Biochemist: An exposed isoleucine, ringed by charged side chains, marks this site on the lipid/polyisoprenoid-binding YceI-like domain-containing protein from Cytophagales.

The target sequence is: MKTAFLIAYLFAAILSLQDHINLKSNKEESTLSYTANHSLHDWTGVNSVPDCIIVYDESTGKIQKVAVSARVADFDSQNSSRDAHALEVLEAIKYPKVQFVSTEITDHQGELIVHGNLIFHGIAKPVTFEASKTIKNKKLSVDGEFPVSLEEFMVERPSFMMIKTDDQLKMKFHLSFDLK

The starting minibinder, of 93 residues, is: MEKELTLRVDKGNPDAFLVKALLNEYESDRANAIVAMLKKFLYNKEAKGEEVTISDYEKKLKKLEEKYPDIIEVKKEDEGDYVYFIIRFKEEV

This is the structural model for those sequences.
Amino acid sequence: MKTAFLIAYLFAAILSLQDHINLKSNKEESTLSYTANHSLHDWTGVNSVPDCIIVYDESTGKIQKVAVSARVADFDSQNSSRDAHALEVLEAIKYPKVQFVSTEITDHQGELIVHGNLIFHGIAKPVTFEASKTIKNKKLSVDGEFPVSLEEFMVERPSFMMIKTDDQLKMKFHLSFDLK
Amino acid sequence: MEKELTLRVDKGNPDAFLVKALLNEYESDRANAIVAMLKKFLYNKEAKGEEVTISDYEKKLKKLEEKYPDIIEVKKEDEGDYVYFIIRFKEEV
């Protein structure tokens, strides 16, 4: 019957109207950073070229999935010797990227709870963190921070003058996406 | 499959090198790490007031090959005004 075919076609057309799109972060407006704490001083490494893709539902304004990837070598602490040591202890030739893949995202009025796996130093571990989502002037921004234990990822803590840094790095992110 | 990173070093100006790579996306990330490690090594050497030589490249790349023998293999080709360091990425088992 032609009626049954039309109904199936309309059902397929309705499914194709799902408003999920893939958005890539605006690299010029997006950063990842870490802050390491040491008894003598703290330092921050900044990555100004992270790759991030979200699955975005245009009808609800909600992020369904996120994947983040960043080259370890792209973090700049403004100290070449420090950054060289970081590449060595992270075994960057073997594990050139730090990555995050979400498993669940809860959005309550732009306050996000994000669950996923952080892949760091070749080790995947579940993490959960809060983030803030803001939509303004056709831009979607996501900001947040969370701690990362170096020892949990089997990373040797940097030593300076025979004193190791704190075990936890403070990770911070600002991810920007252009809406249209 | 071509999995090579080539570094060309000018014998007259060894403090810099050119990168030529024909790599898939995965090896490109590893190549980036090697280039970054090498650039920082050379920069730090110059910051100490030391001259960069061809031997510095050889020693650094040999240490990396020795540390990651299952991942990279390094060959050197000396040709005229240039020395070429060819880093081949090994297949995963």
């Amino acid at each position: 019957m032609k009626t049954a075919f039309l109904i199936a076609y309309l059902f397929a057309a309705i499914l194709s109207l799902q408003d999920h799109i893939n958005l890539k972060s605006n690299k010029e407006e997006s950063t990842l950073s870490y802050t390491a704490n040491h008894s003598l001083h703290d330092w921050t490494g900044v990555n100004s070229v992270p790759d991030c893709i979200i699955v975005y539902d245009e009808s609800t304004g909600k992020i369904q999935k996120v994947a983040v990837s960043a080259r370890v070598a792209d973090f700049d602490s403004q100290n070449s010797s420090r950054d060289a040591h970081a590449l060595e202890v992270l075994e960057a030739i073997k594990y050139p990227k730090v990555q995050f893949v979400s498993t669940e995202i809860t959005d309550h009025q732009g306050e996000l709870i994000v669950h996923g796996n952080l892949i760091f130093h070749g080790i995947a571990k579940p993490v959960t963190f809060e983030a803030s989502k803001t939509i303004k002037n056709k831009k979607l921004s996501v900001d947040g921070e969370f701690p990362v234990s170096l020892e949990e990822f089997m990373v040797e803590r940097p030593s300076f003058m025979m004193i190791k840094t704190d075990d936890q790095l403070k990770m911070k992110f600002h991810l920007s996406f252009d809406l249209k | 499959m071509e999995k090579e990173l080539t570094l060309r070093v000018d014998k007259g100006n060894p403090d810099a090198f050119l990168v030529k790579a024909l790599l898939n996306e995965y090896e490109s990330d590893r190549a980036n790490a090697i280039v970054a490690m090498l650039k920082k090594f050379l920069y730090n050497k110059e910051a100490k007031g030391e001259e960069v030589t061809i031997s510095d490249y050889e020693k650094k790349l040999k240490k990396l090959e020795e540390k990651y023998p299952d991942i990279i293999e390094v060959k050197k080709e000396d040709e005229g005004d240039y020395v070429y360091f060819i880093i081949r990425f090994k297949e995963e088992v």

How do they meet?

Structural biologist: All structures and binding outcomes here are predictions, with no measurements behind them. That isoleucine is target I93. Binder helix 1 runs past it, from target R71 and K97 to target S80, while helix 2 and the following loop cover target E88 to K94. Each mutant of the binder is compared with the reference, the best design so far.

Biochemist: Binder R30 hydrogen-bonds to the backbone of target I93 and K94, while binder I34 and I71 rest against those two, respectively. What do R30->L, I34->V and I71->A do?

Structural biologist: They are predicted to weaken binding greatly, and no reliable pose emerges. Leucine's side chain cannot hydrogen-bond and the other two shrink, so the hold on this patch may loosen.

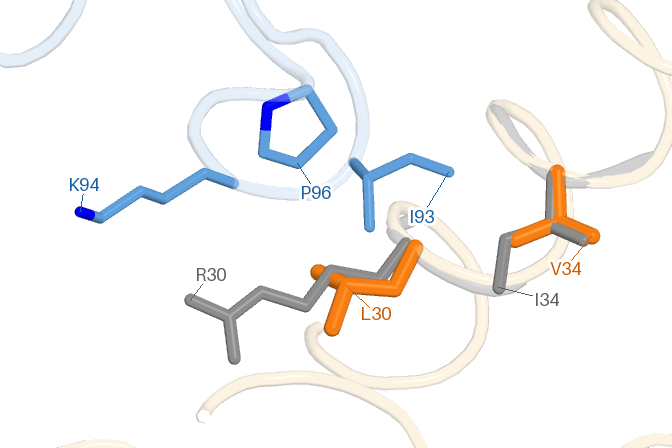
Binder R30->L and I34->V beside target I93, K94 and P96, with old side chains gray, new ones orange and target residues blue. Dashes in these pictures mark polar contacts in a single prediction; the text goes by what most predictions agree on, which may be fewer bonds.

Biochemist: In helix 1, D29 forms salt bridges with target R71 and K97, M37 touches target L87 and I93, and N44 hydrogen-bonds to target S80 and S81. What about D29->E, M37->L and N44->S?

Structural biologist: This mutant is predicted to bind far worse. E29 keeps both bridges, but L37 misses target I93, S44 makes neither hydrogen bond, and binder K67 loses its bridge to target E88. Which loss matters is unclear.

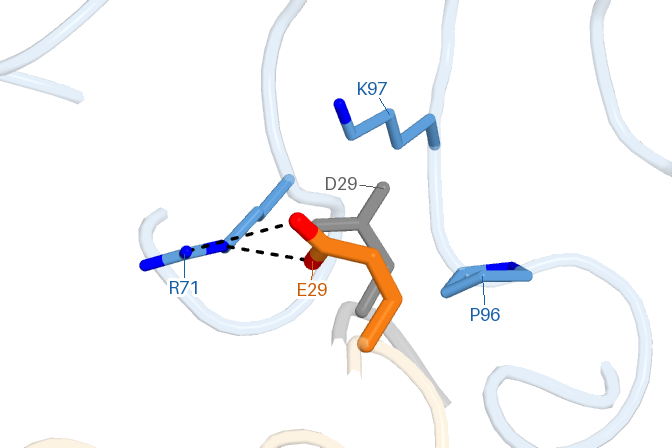
Binder D29->E with target R71, P96 and K97.

Biochemist: And S28->Q, D29->E, A33->L and K67->Y? Binder S28 grazes target R71, A33 sits against target A92 and I93, and D29 and K67 make those salt bridges.

Structural biologist: The set is computed to be strongly unfavorable. Its placement is uncertain, but leucine may be too bulky for alanine's space, and tyrosine gives up the charge facing target E88.

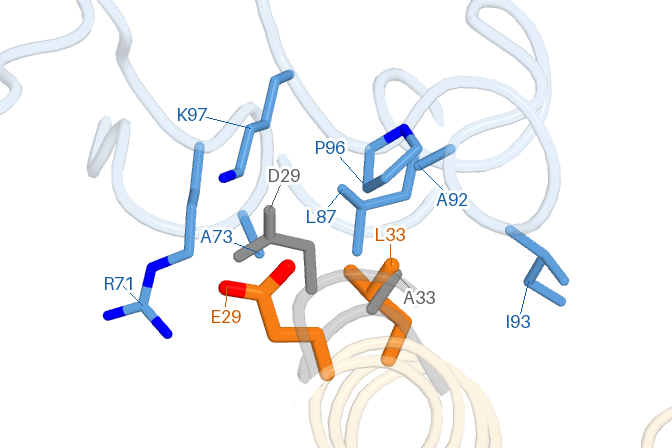
Binder A33->L and D29->E near target R71, A92, I93 and K97.

Biochemist: Binder N32 touches target R71, and K40 lies across target D83, A84 and L87. In helix 2, K60 pairs with target E88 and L64 meets target I93. How do N32->S, K40->V, K60->E and L64->P fare?

Structural biologist: Predicted binding is much weaker. S32 and P64 only skim the target, V40 reaches just target S80 and A84, and E60 finds no partner. Charge reversal and a proline within a helix are both plausible causes.

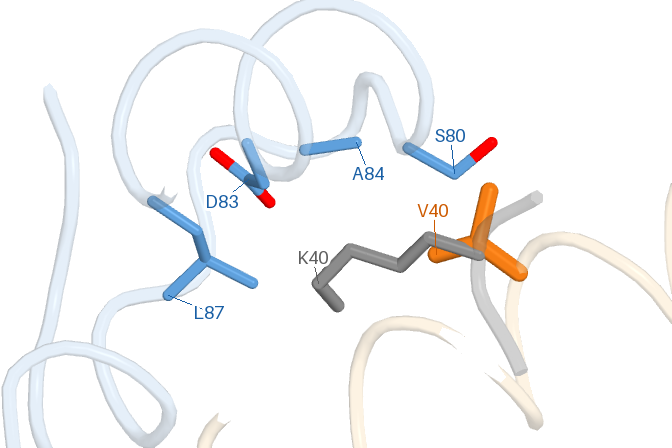
Binder K40->V with target S80, D83, A84 and L87.

Biochemist: What if D29->E, R30->S, N32->Q and N44->S alter helix 1's polar contacts with target R71, K97, the I93 and K94 backbone, and the two serines?

Structural biologist: Binding is predicted to weaken sharply. Q32 gains a hydrogen bond to target R71, and S30 and S44 keep one each, to target I93 and S81. However, S30 misses target K94 and P96, and binder A33 leaves I93, so the polar gains may not repay poorer central packing.

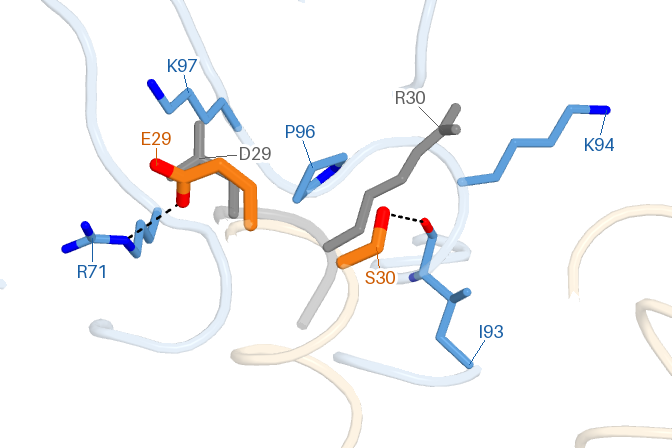
Binder D29->E and R30->S near target R71, I93, K94 and K97.

Biochemist: Take R30->E, M37->I, K40->N and K60->Y, where the old residues meet target I93, L87, D83 and E88, respectively.

Structural biologist: That is computed to be highly unfavorable, with no dependable pose. Removing three positive charges probably suits this partly acidic surface poorly, and glutamate cannot donate arginine's hydrogen bonds.

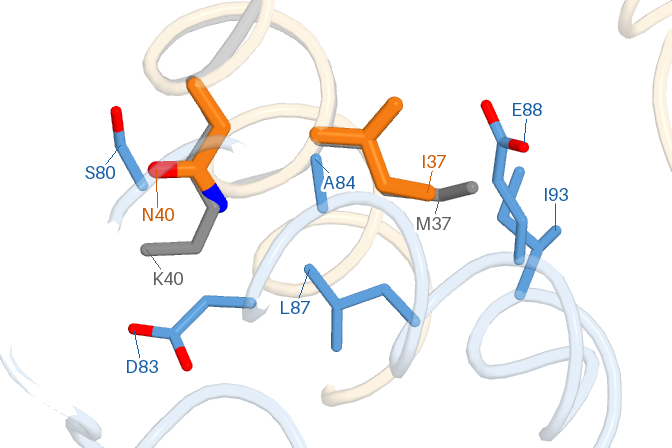
Binder K40->N and M37->I near target D83, A84, L87 and I93.

Biochemist: Binder I34 and L64 both touch target I93, while S28 and D29 face target R71. What comes of S28->N, D29->E, I34->Y and L64->F?

Structural biologist: The mutant is predicted to bind much worse. Both rings reach target I93, but binder A33 loses its packing there and R30 its hydrogen bond to that backbone. The aromatics may crowd out their neighbors.

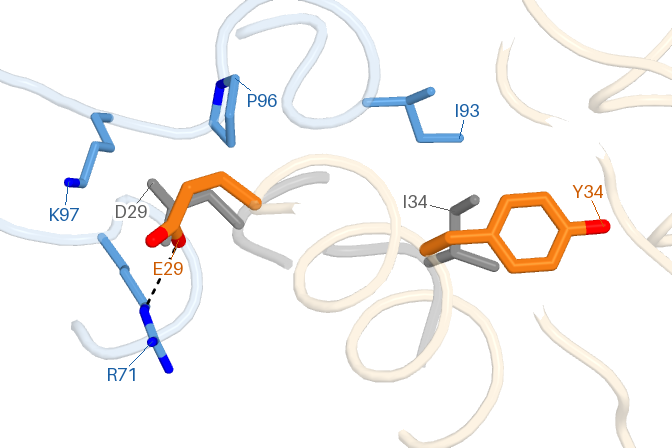
Binder D29->E and I34->Y with target R71, I93, P96 and K97.

Biochemist: In the binder's loop, Y68 lies against target E91 and I93, and I71 against target K94. Suppose Y68->W and I71->S come with D29->L and K60->Y, at two salt-bridging positions?

Structural biologist: Together they are predicted to weaken binding severely. W68 hydrogen-bonds to target E91, but S71 only brushes the surface, and the bridges from positions 29 and 60 vanish. Those lost charge pairs may outweigh the new bond.

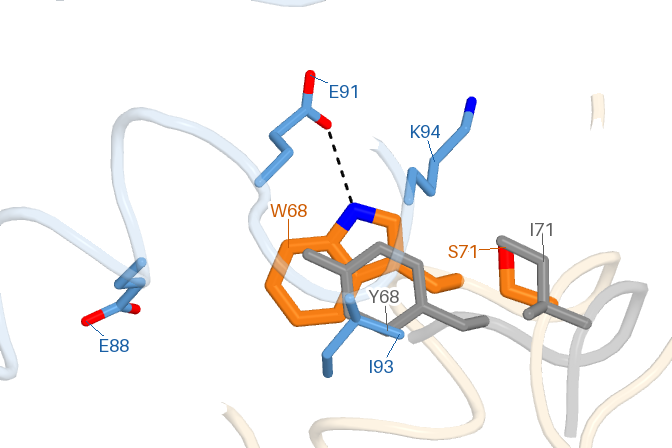
Binder Y68->W and I71->S with target E88, E91, I93 and K94.

Biochemist: Binder N32 touches target R71, A36 scarcely reaches target A73 and L87, and L64 meets target I93. What about N32->Y, A36->I and L64->I?

Structural biologist: They are predicted to strengthen binding, and this mutant replaces the starting design as the reference. Y32 spreads over target R71, A73 and D74, hydrogen-bonding to D74. I36 settles against target A73, and I64 stays on I93. The larger helix 1 residues probably fill unused space, though no mutation is tested alone.

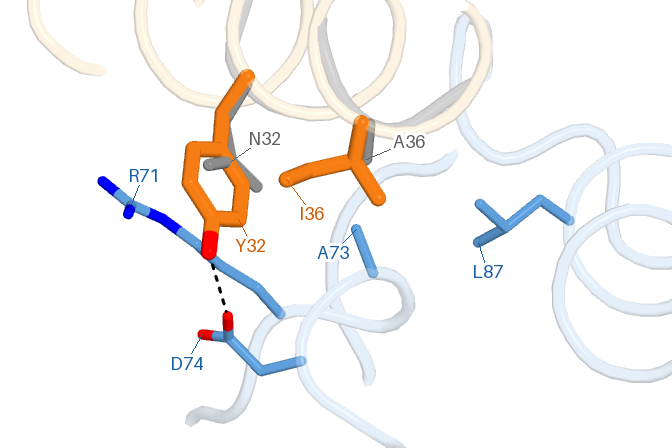
Binder N32->Y and A36->I with target R71, A73, D74 and L87.

Biochemist: Now binder A33 touches target A92 and I93, K40 and Y43 lie along target S80 to L87, and Y68 covers target E91, I93 and K94. How do A33->V, K40->Y, Y43->L and Y68->R compare?

Structural biologist: They are computed to be very unfavorable. R68 pairs with target E91 but leaves I93 and approaches the like-charged K94. V33 and Y40 still pack, yet L43 hardly reaches target S80, and binder D29 loses its bridge to R71. Repulsion and a shifted helix could both contribute.

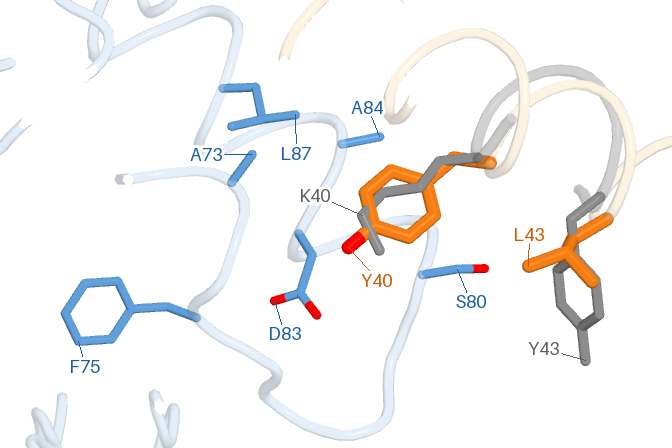
Binder K40->Y and Y43->L near target S80, D83, A84 and L87.

Biochemist: Consider D29->E, M37->L, N44->G and P69->S. Binder D29 bridges to target R71 and K97, M37 touches target L87 and I93, N44 bonds to the target serines, and P69, in the loop, has no lasting contact.

Structural biologist: This mutant is predicted to bind better and becomes the reference. E29 keeps both bridges, L37 lies on target L87 and E88, and G44 only grazes the serines, while binder K40 gains a bridge to target D76. The earlier mutant with just D29->E, M37->L and N44->S fared far worse, so the difference lies with G44, S69 or the intervening Y32, I36 and I64. N44's hydrogen bonds appear dispensable here.

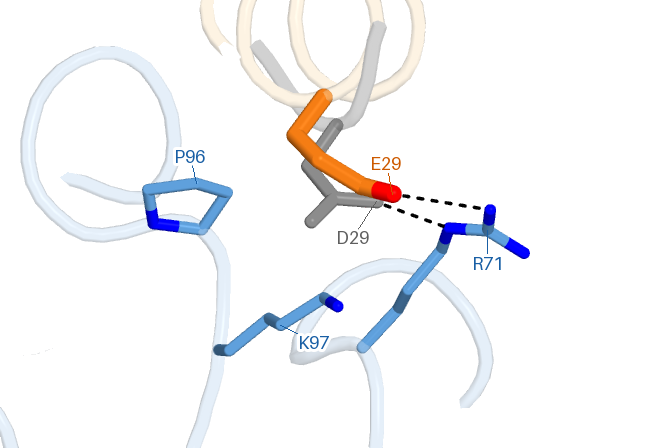
Binder D29->E beside target R71, P96 and K97.

Biochemist: What of E29->Y, L37->M, K40->R and K60->G? Binder L37 touches target L87 and E88, and the others bridge to target R71 and K97, D76 and D83, and E88, respectively.

Structural biologist: Far weaker binding is predicted, without a trustworthy pose. Methionine has already served at position 37, so suspicion falls more on the charges removed at 29 and 60, or on arginine's fit at 40.

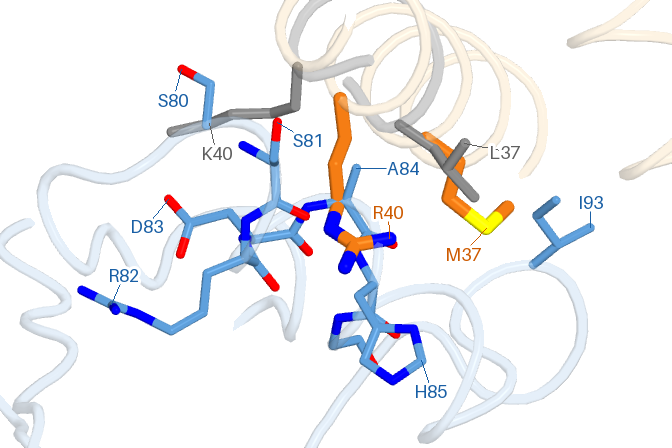
Binder K40->R and L37->M, laid onto the earlier design's pose, near target S80, D83, A84 and I93.

Biochemist: And Y26->N, E29->D, Y32->H and I64->S? Binder Y26 has no stable contact, E29 makes its two bridges, Y32 covers target R71, A73 and D74, and I64 meets target I93.

Structural biologist: This one is predicted to bind worse, though by less than the previous mutant. D29 keeps the bridges, and H32 still bonds to target D74 but misses A73. S64 barely reaches target I93, which binder A33 also leaves. Reduced nonpolar contact is the likely cost.

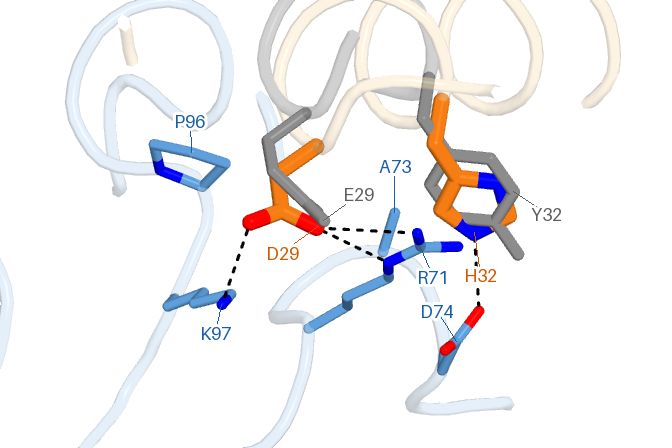
Binder E29->D and Y32->H near target R71, A73, D74 and K97.

Biochemist: What happens with Y26->A, L37->V, K40->R and Y68->V? Binder Y26 is free of the target, L37 touches target L87 and E88, K40 pairs with target D76 and D83, and Y68 covers target E91, I93 and K94.

Structural biologist: The combination is computed to be strongly unfavorable. R40 holds target D83 but not D76, V37 keeps only L87, and V68 makes glancing contact. Binder K60 also loses its bridge. The valines seem too short, and charge alone may not suffice at 40.

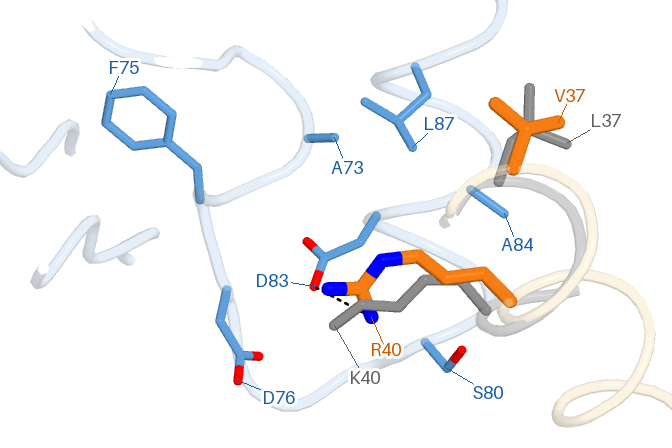
Binder K40->R and L37->V near target D76, D83, A84 and L87.

Biochemist: Binder D70, in the loop, brushes target K94, Y32 lies over target R71, A73 and D74, and Y26 has no regular partner. What about Y26->W, Y32->K and D70->Q?

Structural biologist: They are predicted to weaken binding greatly, leaving the pose unresolved. Lysine at 32 would remove the ring's packing and put a positive charge beside target R71, which may explain it.

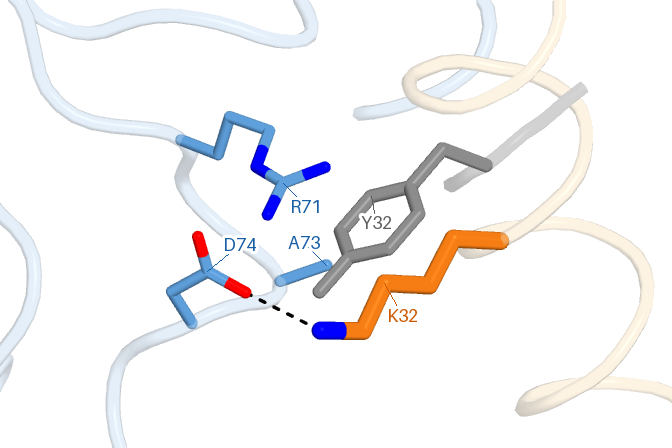
Binder Y32->K with target R71, A73 and D74.

Biochemist: Binder I34 and I64 flank target I93, and K40 bridges to target D76 and D83. How does a mutant with I34->L, K40->D and I64->F do?

Structural biologist: It is predicted to bind far worse. L34 stays on target I93, but F64 loses steady contact and D40 touches only target A84. The target's aspartates probably repel D40, and phenylalanine again seems a poor fit at 64.

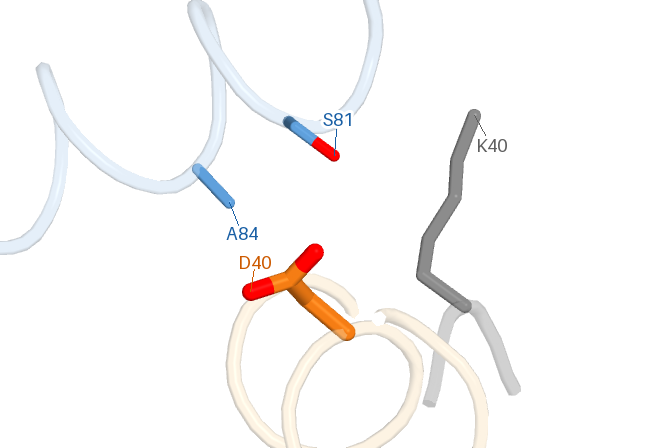
Binder K40->D, with the old binder laid onto the new pose, beside target S81 and A84.

Biochemist: What do T6->I, D15->N, L22->N and I71->L do? Binder I71 rests on target K94, while T6 and L22, in strands, and D15, in a loop, make no sustained contact.

Structural biologist: They are computed to be favorable, and all four are kept. L71 still rests on target K94, and the other three remain off the interface. Binder R30 loses its bond to the K94 backbone and Y68 its contact with target E91, so the contacts do not explain the gain.

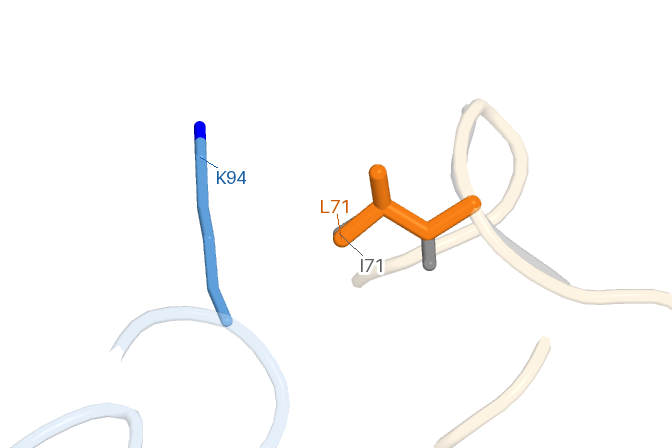
Binder I71->L with target K94.

Biochemist: Which design is best overall?

Structural biologist: That last mutant, which has a confidently modelled interface and is predicted to bind far better than the start. It carries T6->I, D15->N, L22->N, D29->E, N32->Y, A36->I, M37->L, N44->G, L64->I, P69->S and I71->L.

Its sequence is: MEKELILRVDKGNPNAFLVKANLNEYESERAYAIVILLKKFLYGKEAKGEEVTISDYEKKLKKIEEKYSDLIEVKKEDEGDYVYFIIRFKEEV

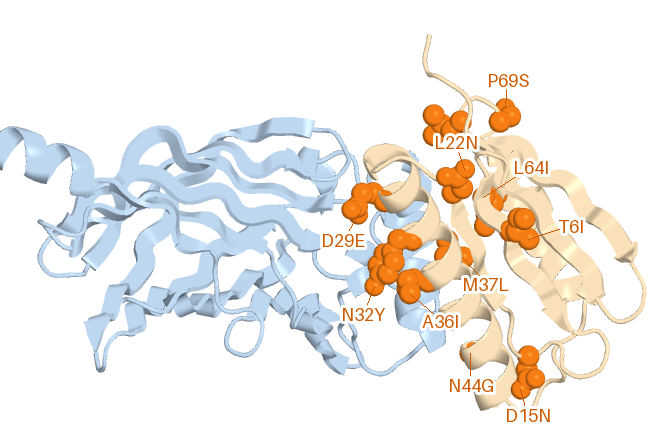
The final complex, with the target pale blue, the binder pale orange and side chains that differ from the start as orange spheres.

Biochemist: So what does this target want from a binder?

Structural biologist: The mutations come in groups, so individual preferences are inferences. The predictions favor enclosing target I93 with a small residue at binder position 33, aliphatic ones at 34 and 64, and tyrosine at 68, while R30 bonds to its backbone. They favor extending the packing with Y32 and I36 over target A73, L37 on target L87, and L71 on target K94.

Around that core they favor matched charges: an acid at binder position 29 for target R71 and K97, and lysines at 40 for target D76 and D83, at 60 for target E88, and at 67 for target E91. They disfavor removing or reversing those charges, placing positive residues beside target R71 or K94, putting proline in helix 2, and either crowding target I93 with bulkier side chains or uncovering it with shorter ones.